The target was a DUF4920 domain-containing protein.

Target sequence: MKFIYLAFFSILLFFSCEQKPSQEMSYFGDTFEVENTIASTDLKSKLGQEETVNVQLEGEITGVCQKKGCWMTMPMGEGEKDVFVKFKDYKFFVPKDAAGKKAVIKGIAKKEVIDVATLKHYAEDAGKTEEEIAKIDAPEVKYTFMAEGVAIEN

Starting nanobody, numbered sequentially along the chain: QVQLQESGGGLVQAGGSLRLSCAASGRTFDLDEMGWYRQAPGKERELVATIFNTGNIIYADSVRGRFTIARDNAKNTVYLQMNSLNPEDTAVYYCNAAQPIPVYNIELDYWGQGTQVTVSS

Backbone model:
Amino acid sequence: MKFIYLAFFSILLFFSCEQKPSQEMSYFGDTFEVENTIASTDLKSKLGQEETVNVQLEGEITGVCQKKGCWMTMPMGEGEKDVFVKFKDYKFFVPKDAAGKKAVIKGIAKKEVIDVATLKHYAEDAGKTEEEIAKIDAPEVKYTFMAEGVAIEN
Amino acid sequence: QVQLQESGGGLVQAGGSLRLSCAASGRTFDLDEMGWYRQAPGKERELVATIFNTGNIIYADSVRGRFTIARDNAKNTVYLQMNSLNPEDTAVYYCNAAQPIPVYNIELDYWGQGTQVTVSS
């Protein structure tokens, strides 16, 4: 009888100790269950040598497009450029004031290599000087994320 | 490198219609969006309509159901059909073409010089 009470008491304490306040999330795009997240700062290591990975990233929104909210950024770690998050088919956006909030994004991360010729064309189109264009001498590795859904903490 | 030329603005009475055109020249190859913004006197520039290369369209709530955006890729031209105009639509209308995501710290974001639309009551 005492052993049964101790086991039952331990189960009750365990369940009580496990209870955490739920976080309220605002969803953009597809709704999804937040699960199996990795920190956005671990994305590069999660990708490894692969070109794509399907994941949920968790992190702070570091920037949002101020024209329409049609992209956002999340940190990739010290000394790394942020990952650019675009939204599937441009069918949904995030609020322009979302920077500084915690978010979870679900979708596909992609590593892209942009060659020198393409970078020079972009620089020419942006009106860069011949001197500035000549400094473009290496491909750019760019990390992007195509989000099918975004959950932002309220 | 990219140049945008608006046309079709003018004076119209309330309830009337106008069609704006914006012809793009130069390298438009990687621009994912084209659209229209407007700025009324004393107000901030605001989105009117955007069409993406995916075919998705966004309208401002104030123009939904009255304005229609269309893109002719063969002519590199975007159109704004404006129906049921009211005096609150009076503004300078700007064509915009852009790559939304910066590449190599370069913003590919191009604007026309604007065309005046005036709606008299």

All structures and binding effects described here were computed, not measured.

## Step 1: F52W + N56T

Following F52W + N56T in CDR2, the binder was predicted to bind more weakly than the starting design. Binder Phe52 had rested against target Tyr90 and Phe93, while binder Asn56 had hydrogen-bonded to the target's Tyr90 backbone and touched its Lys91. The variant could not be placed reliably, so its contacts offered no explanation. The starting design remained the parent sequence.

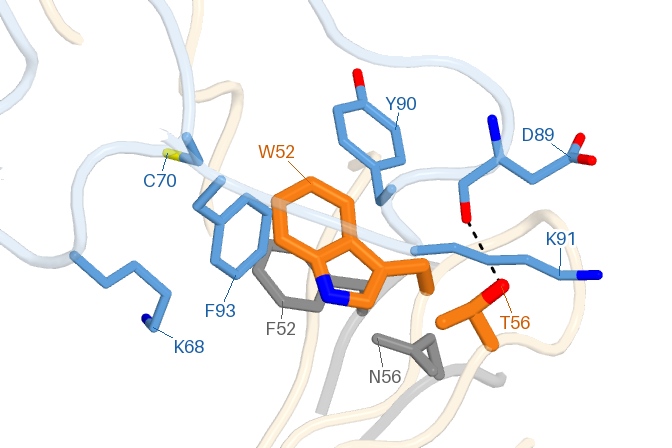
F52W + N56T near target Lys68, Asp89, Tyr90 and Phe93, with old side chains gray, new ones orange and target residues blue. These views use one predicted model apiece and draw its polar contacts as dashes; the text follows the consensus of the predictions, so the two can differ.

## Step 2: F52W + N56T + A98F

The binder bearing F52W + N56T + A98F outperformed the parent sequence in the predictions and replaced it. In CDR3, binder Ala98 had only grazed target Lys67, whereas Phe98 lay against target Lys67, Lys68 and Cys70. Binder Trp52 kept the old aromatic contacts and added target Lys68 and Cys70, and binder Thr56 hydrogen-bonded to the backbone of target Asp89.

Only A98F distinguished this variant from the previous one, so it made the difference in this background, probably by filling an underused space.

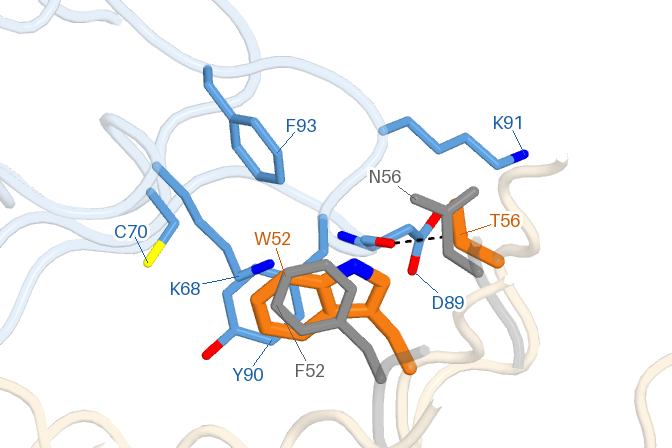
F52W + N56T beside target Lys68, Cys70, Asp89, Tyr90 and Phe93.

## Step 3: F98H + Y110D

The CDR3 substitutions F98H + Y110D greatly weakened predicted binding and were discarded. Of the phenylalanine's target partners, binder His98 retained only Lys67. Binder Tyr110 had brushed target Asp125, and Asp110 found no lasting contact. The whole binder also shifted. Poorer packing and repulsion between the aspartates were both plausible causes.

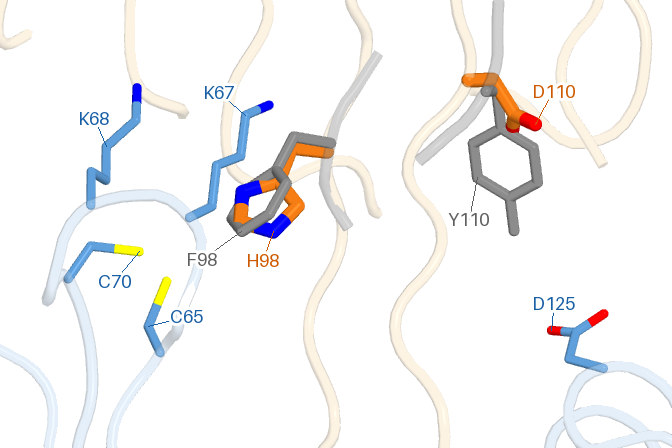
F98H + Y110D with target Lys67, Lys68, Cys70 and Asp125.

## Step 4: T56R + Y104H + N105D

The T56R + Y104H + N105D variant was a worse predicted binder than the parent sequence, which stood. Binder Arg56 still found a backbone hydrogen bond, now to target Tyr90. Binder His104, however, exchanged the tyrosine's packing against target Tyr122, Ala123, Ala126 and Lys128 for a hydrogen bond to target Glu140. Binder Asp105 lost the asparagine's hold on target Trp71, Thr73 and Lys142. These CDR3 losses probably outweighed the gains.

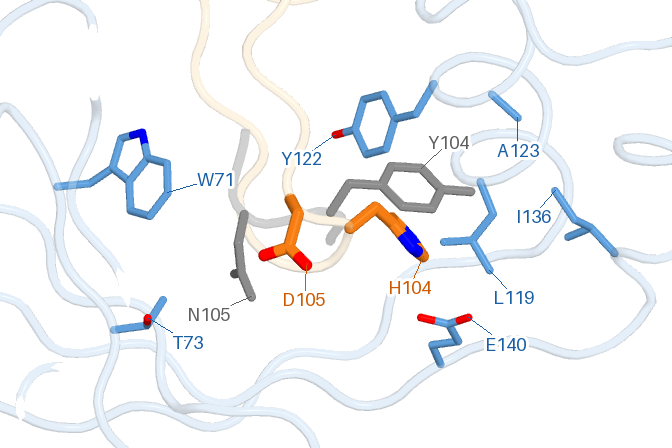
Y104H + N105D among target Trp71, Thr73, Tyr122, Ala123 and Glu140.

## Step 5: P100H

Following P100H, modelled binding was weaker, and the proline stayed. Binder His100 kept the contact with target Trp71 and added Phe84, but binder Pro102 and Asn105 lost target Phe84 and Thr73, respectively. The histidine ring may have made room for itself at its neighbors' expense.

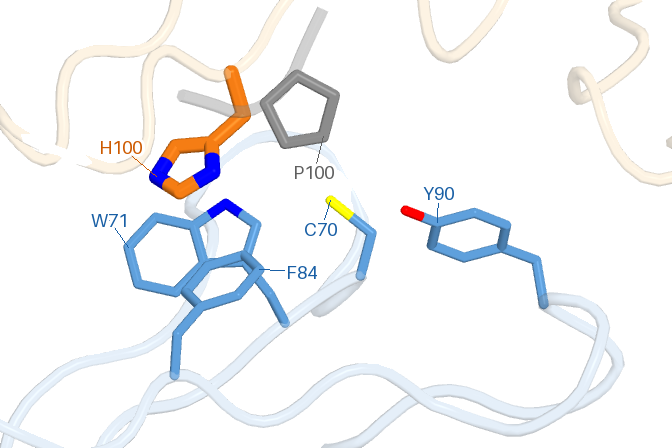
P100H beside target Cys70, Trp71, Phe84 and Tyr90.

## Step 6: L108V

The binder bearing L108V was predicted to outperform the parent sequence and was carried forward. Leucine and valine both rested on target Asp125, so the visible gains lay elsewhere: binder Ile101 now touched that aspartate, and binder Tyr110 hydrogen-bonded to it. The shorter side chain perhaps let CDR3 settle closer to the target helix carrying Asp125.

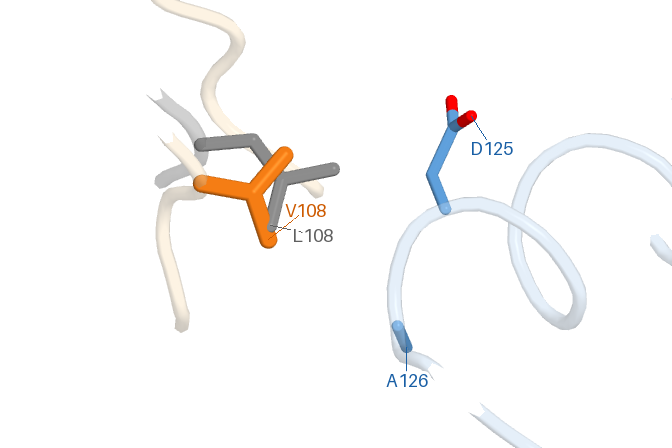
L108V next to target Asp125 and Ala126.

## Step 7: E33A

The CDR1 substitution E33A left predicted binding about as it was and was not adopted. Binder Glu33 had formed a salt bridge with target Lys68, while Ala33 had no consistent partner. The bridge apparently contributed little overall, as often happens when charged groups must shed water to pair.

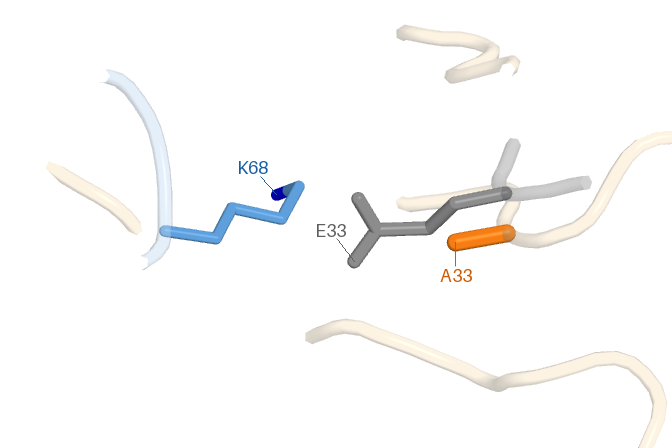
E33A opposite target Lys68.

## Step 8: E33Q + F98E

The E33Q + F98E variant was computed to be a worse binder than the parent sequence and was dropped. The salt bridge to target Lys68 passed from binder position 33 to Glu98, but both Glu98 and binder Trp52 were out of contact with target Cys70. Since step 7 had shown the charge at position 33 to be dispensable, losing the phenyl ring was the likelier cause.

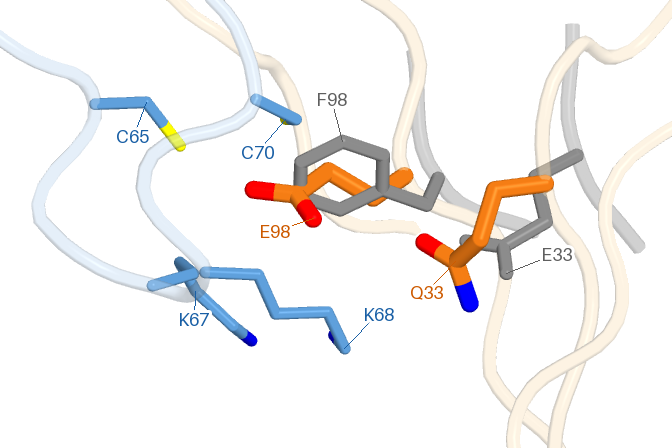
E33Q + F98E near target Cys65, Lys67, Lys68 and Cys70.

## Step 9: P102D + E107R + D109H

Following P102D + E107R + D109H, the binder was expected to bind far more weakly, and the parent sequence was kept. Binder Pro102 had contacted target Phe84 and Lys142, binder Glu107 had hydrogen-bonded to target Trp71, and binder Asp109 had paired with target Lys67. No dependable pose emerged for the variant. Removing acids beside a lysine, or placing one against an aromatic surface, might have been responsible.

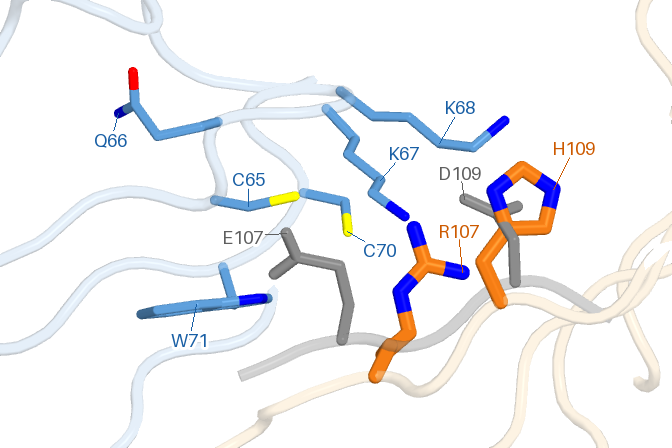
E107R + D109H, with the variant overlaid on the parent sequence's pose, near target Cys65, Lys67 and Trp71.

## Step 10: E107L + Y110F

The binder bearing E107L + Y110F fell far short of the parent sequence in the predictions and was rejected. Binder Leu107 touched target Trp71 but lacked the glutamate's hydrogen bond to it and its packing against target Cys65 and Lys67. Binder Phe110, having no hydroxyl, lost the hydrogen bond to target Asp125. A polar group therefore seemed important at one or both positions.

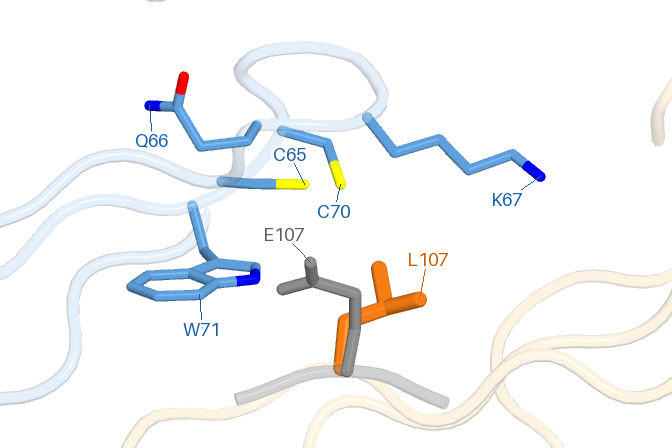
E107L beside target Cys65, Lys67 and Trp71.

## Step 11: E33F + I101L

The CDR1 and CDR3 substitutions E33F + I101L weakened modelled binding and were set aside. Binder Phe33 lay against target Lys68 in place of the salt bridge. Binder Leu101 kept the isoleucine's contacts with target Tyr122 and Asp125 and added Ala126. The contacts did not explain the decline.

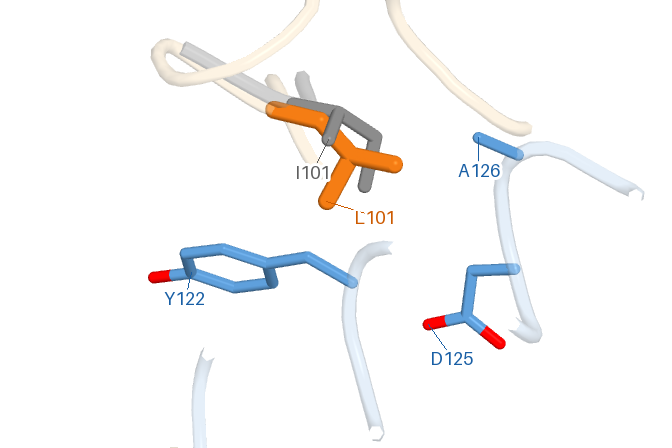
I101L near target Tyr122, Asp125 and Ala126.

## Step 12: P100I + I106E

The P100I + I106E variant was a better predicted binder and became the parent sequence. Binder Pro100 had only skimmed target Cys70, Trp71, Phe84 and Tyr90, whereas Ile100 packed against this whole hydrophobic patch. Binder Glu106 traded the isoleucine's contact with target Ala126 for a salt bridge to target Lys128. A branched nonpolar side chain plausibly suited the patch better than proline or histidine, although either substitution could have supplied the gain.

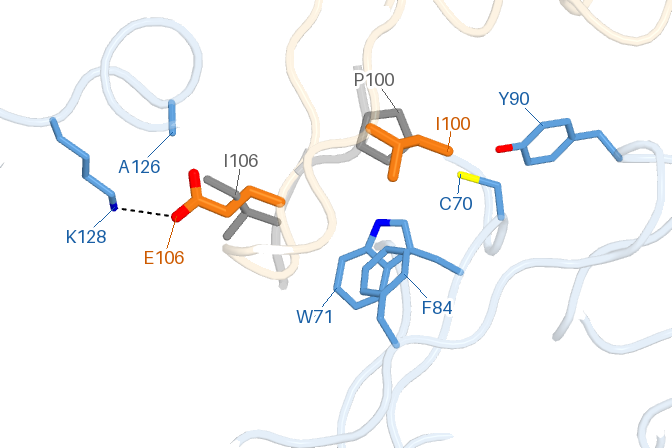
P100I + I106E with target Cys70, Trp71, Phe84, Tyr90, Ala126 and Lys128.

## Step 13: F98R + E106S

Following F98R + E106S, computed binding was weaker, and neither substitution was kept. Binder Arg98 replaced the phenyl ring's packing with a positive charge close to target Lys68, and binder Ser106 gave up the salt bridge to target Lys128. Repulsion, lost packing and the broken ion pair could each have contributed.

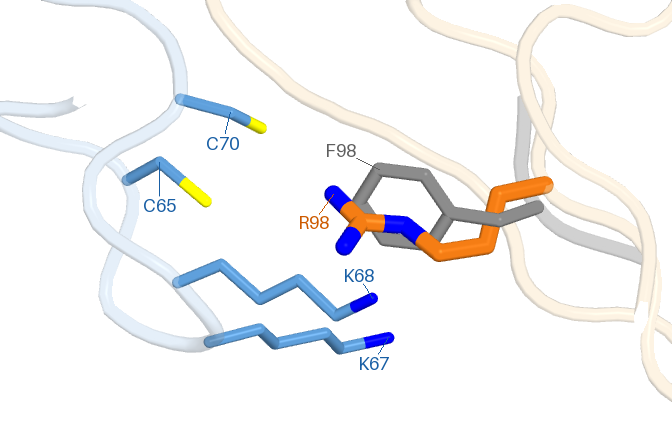
F98R beside target Cys65, Lys67, Lys68 and Cys70.

## Step 14: D30S + E107D

The binder bearing D30S + E107D surpassed the parent sequence in predicted binding and took its place. Binder Asp30 had sat near the like charge of target Asp125, whereas Ser30 was neutral and made no persistent contact. Binder Asp107 preserved the hydrogen bond to target Trp71 and formed a salt bridge with target Lys67, against which the longer glutamate had merely packed. Both substitutions appeared to improve the match of charges, but neither was tested alone.

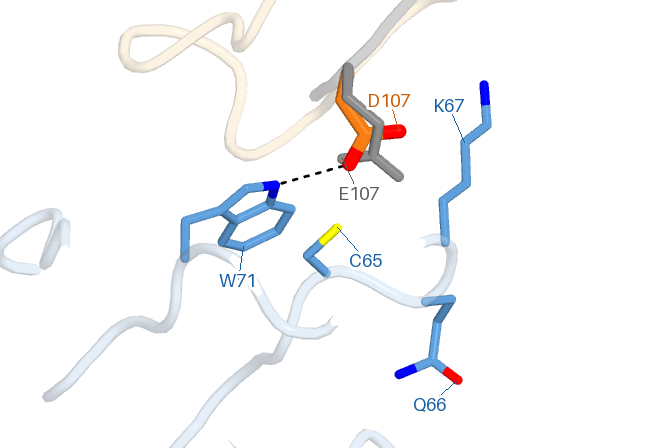
E107D near target Cys65, Lys67 and Trp71.

## Step 15: I101V

The CDR3 substitution I101V left expected binding essentially unchanged, and isoleucine was retained. Binder Val101 still met target Tyr122 and Asp125 but no longer reached Ala126. That contact seemed to matter little, consistent with its failure to rescue the variant in step 11.

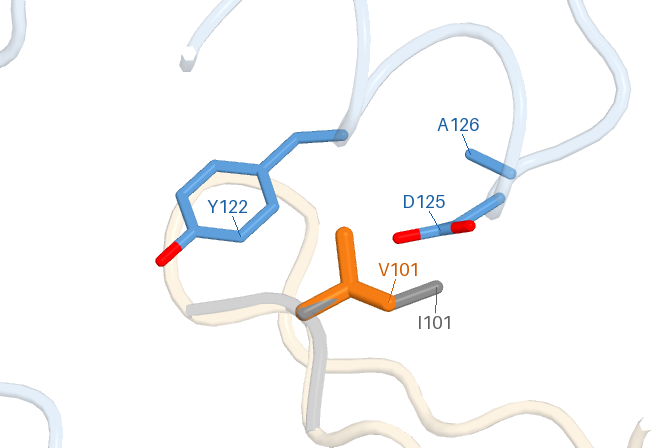
I101V beside target Tyr122, Asp125 and Ala126.

## Step 16: F98Y

The F98Y variant was modelled as a worse binder than the parent sequence and was not kept. Binder Tyr98 gained a hydrogen bond to target Trp71, but both it and binder Trp52 lost their packing against target Lys68. Accommodating the hydroxyl probably moved the ring, at a cost greater than the new bond repaid.

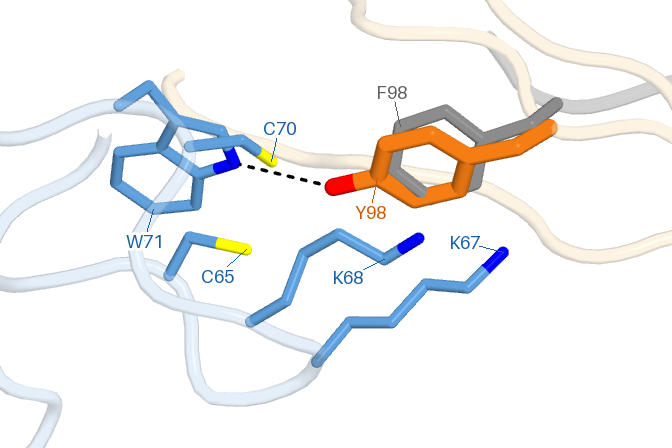
F98Y among target Lys67, Lys68, Cys70 and Trp71.

## What the target wanted from a binder

The best design came from step 14 and carried D30S + F52W + N56T + A98F + P100I + I106E + E107D + L108V. It was predicted to bind far better than the starting nanobody, through a confidently modelled interface.

Final sequence: QVQLQESGGGLVQAGGSLRLSCAASGRTFSLDEMGWYRQAPGKERELVATIWNTGTIIYADSVRGRFTIARDNAKNTVYLQMNSLNPEDTAVYYCNAFQIIPVYNEDVDYWGQGTQVTVSS

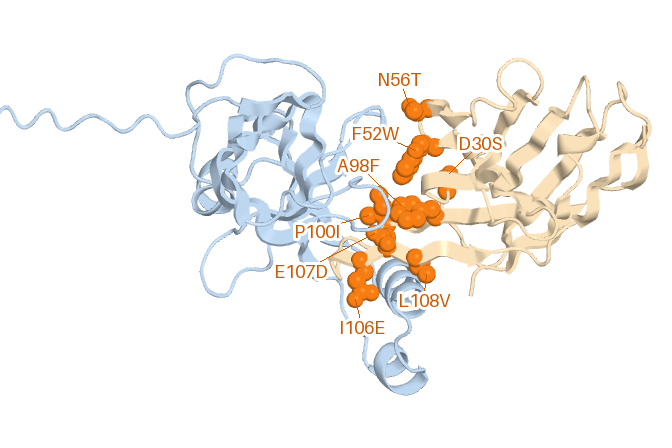
The final complex, with the target pale blue, the binder pale orange and the side chains that differ from the start as orange spheres.

The predictions favored a nonpolar center, with binder Phe98 against target Lys67, Lys68 and Cys70, and binder Trp52 and Ile100 covering the target's neighboring aromatic residues. The evidence was firmest for Phe98, since the other two arrived with companion substitutions. Binder residues 101 to 104 packed along the target helix around Tyr122. Position 101 accepted isoleucine or valine, and position 108 did better with valine than leucine.

Around this center, the favored designs placed polar groups against matching partners: binder Asp107 and Asp109 at target Lys67, the binder's Tyr110 hydroxyl at target Asp125, and binder Thr54 and Thr56 at the backbone of target Asp89. Not every salt bridge appeared essential. That of binder Glu33 was dispensable, and that of binder Glu106 was absent from the final interface.

The predictions argued against polar or charged replacements for binder Phe98, even tyrosine, and against histidine at position 100. On the less direct evidence of combined substitutions, they also disfavored acids near target Asp125, removal of the acids facing target Lys67, and loss of the packing made by binder Tyr104 and Asn105.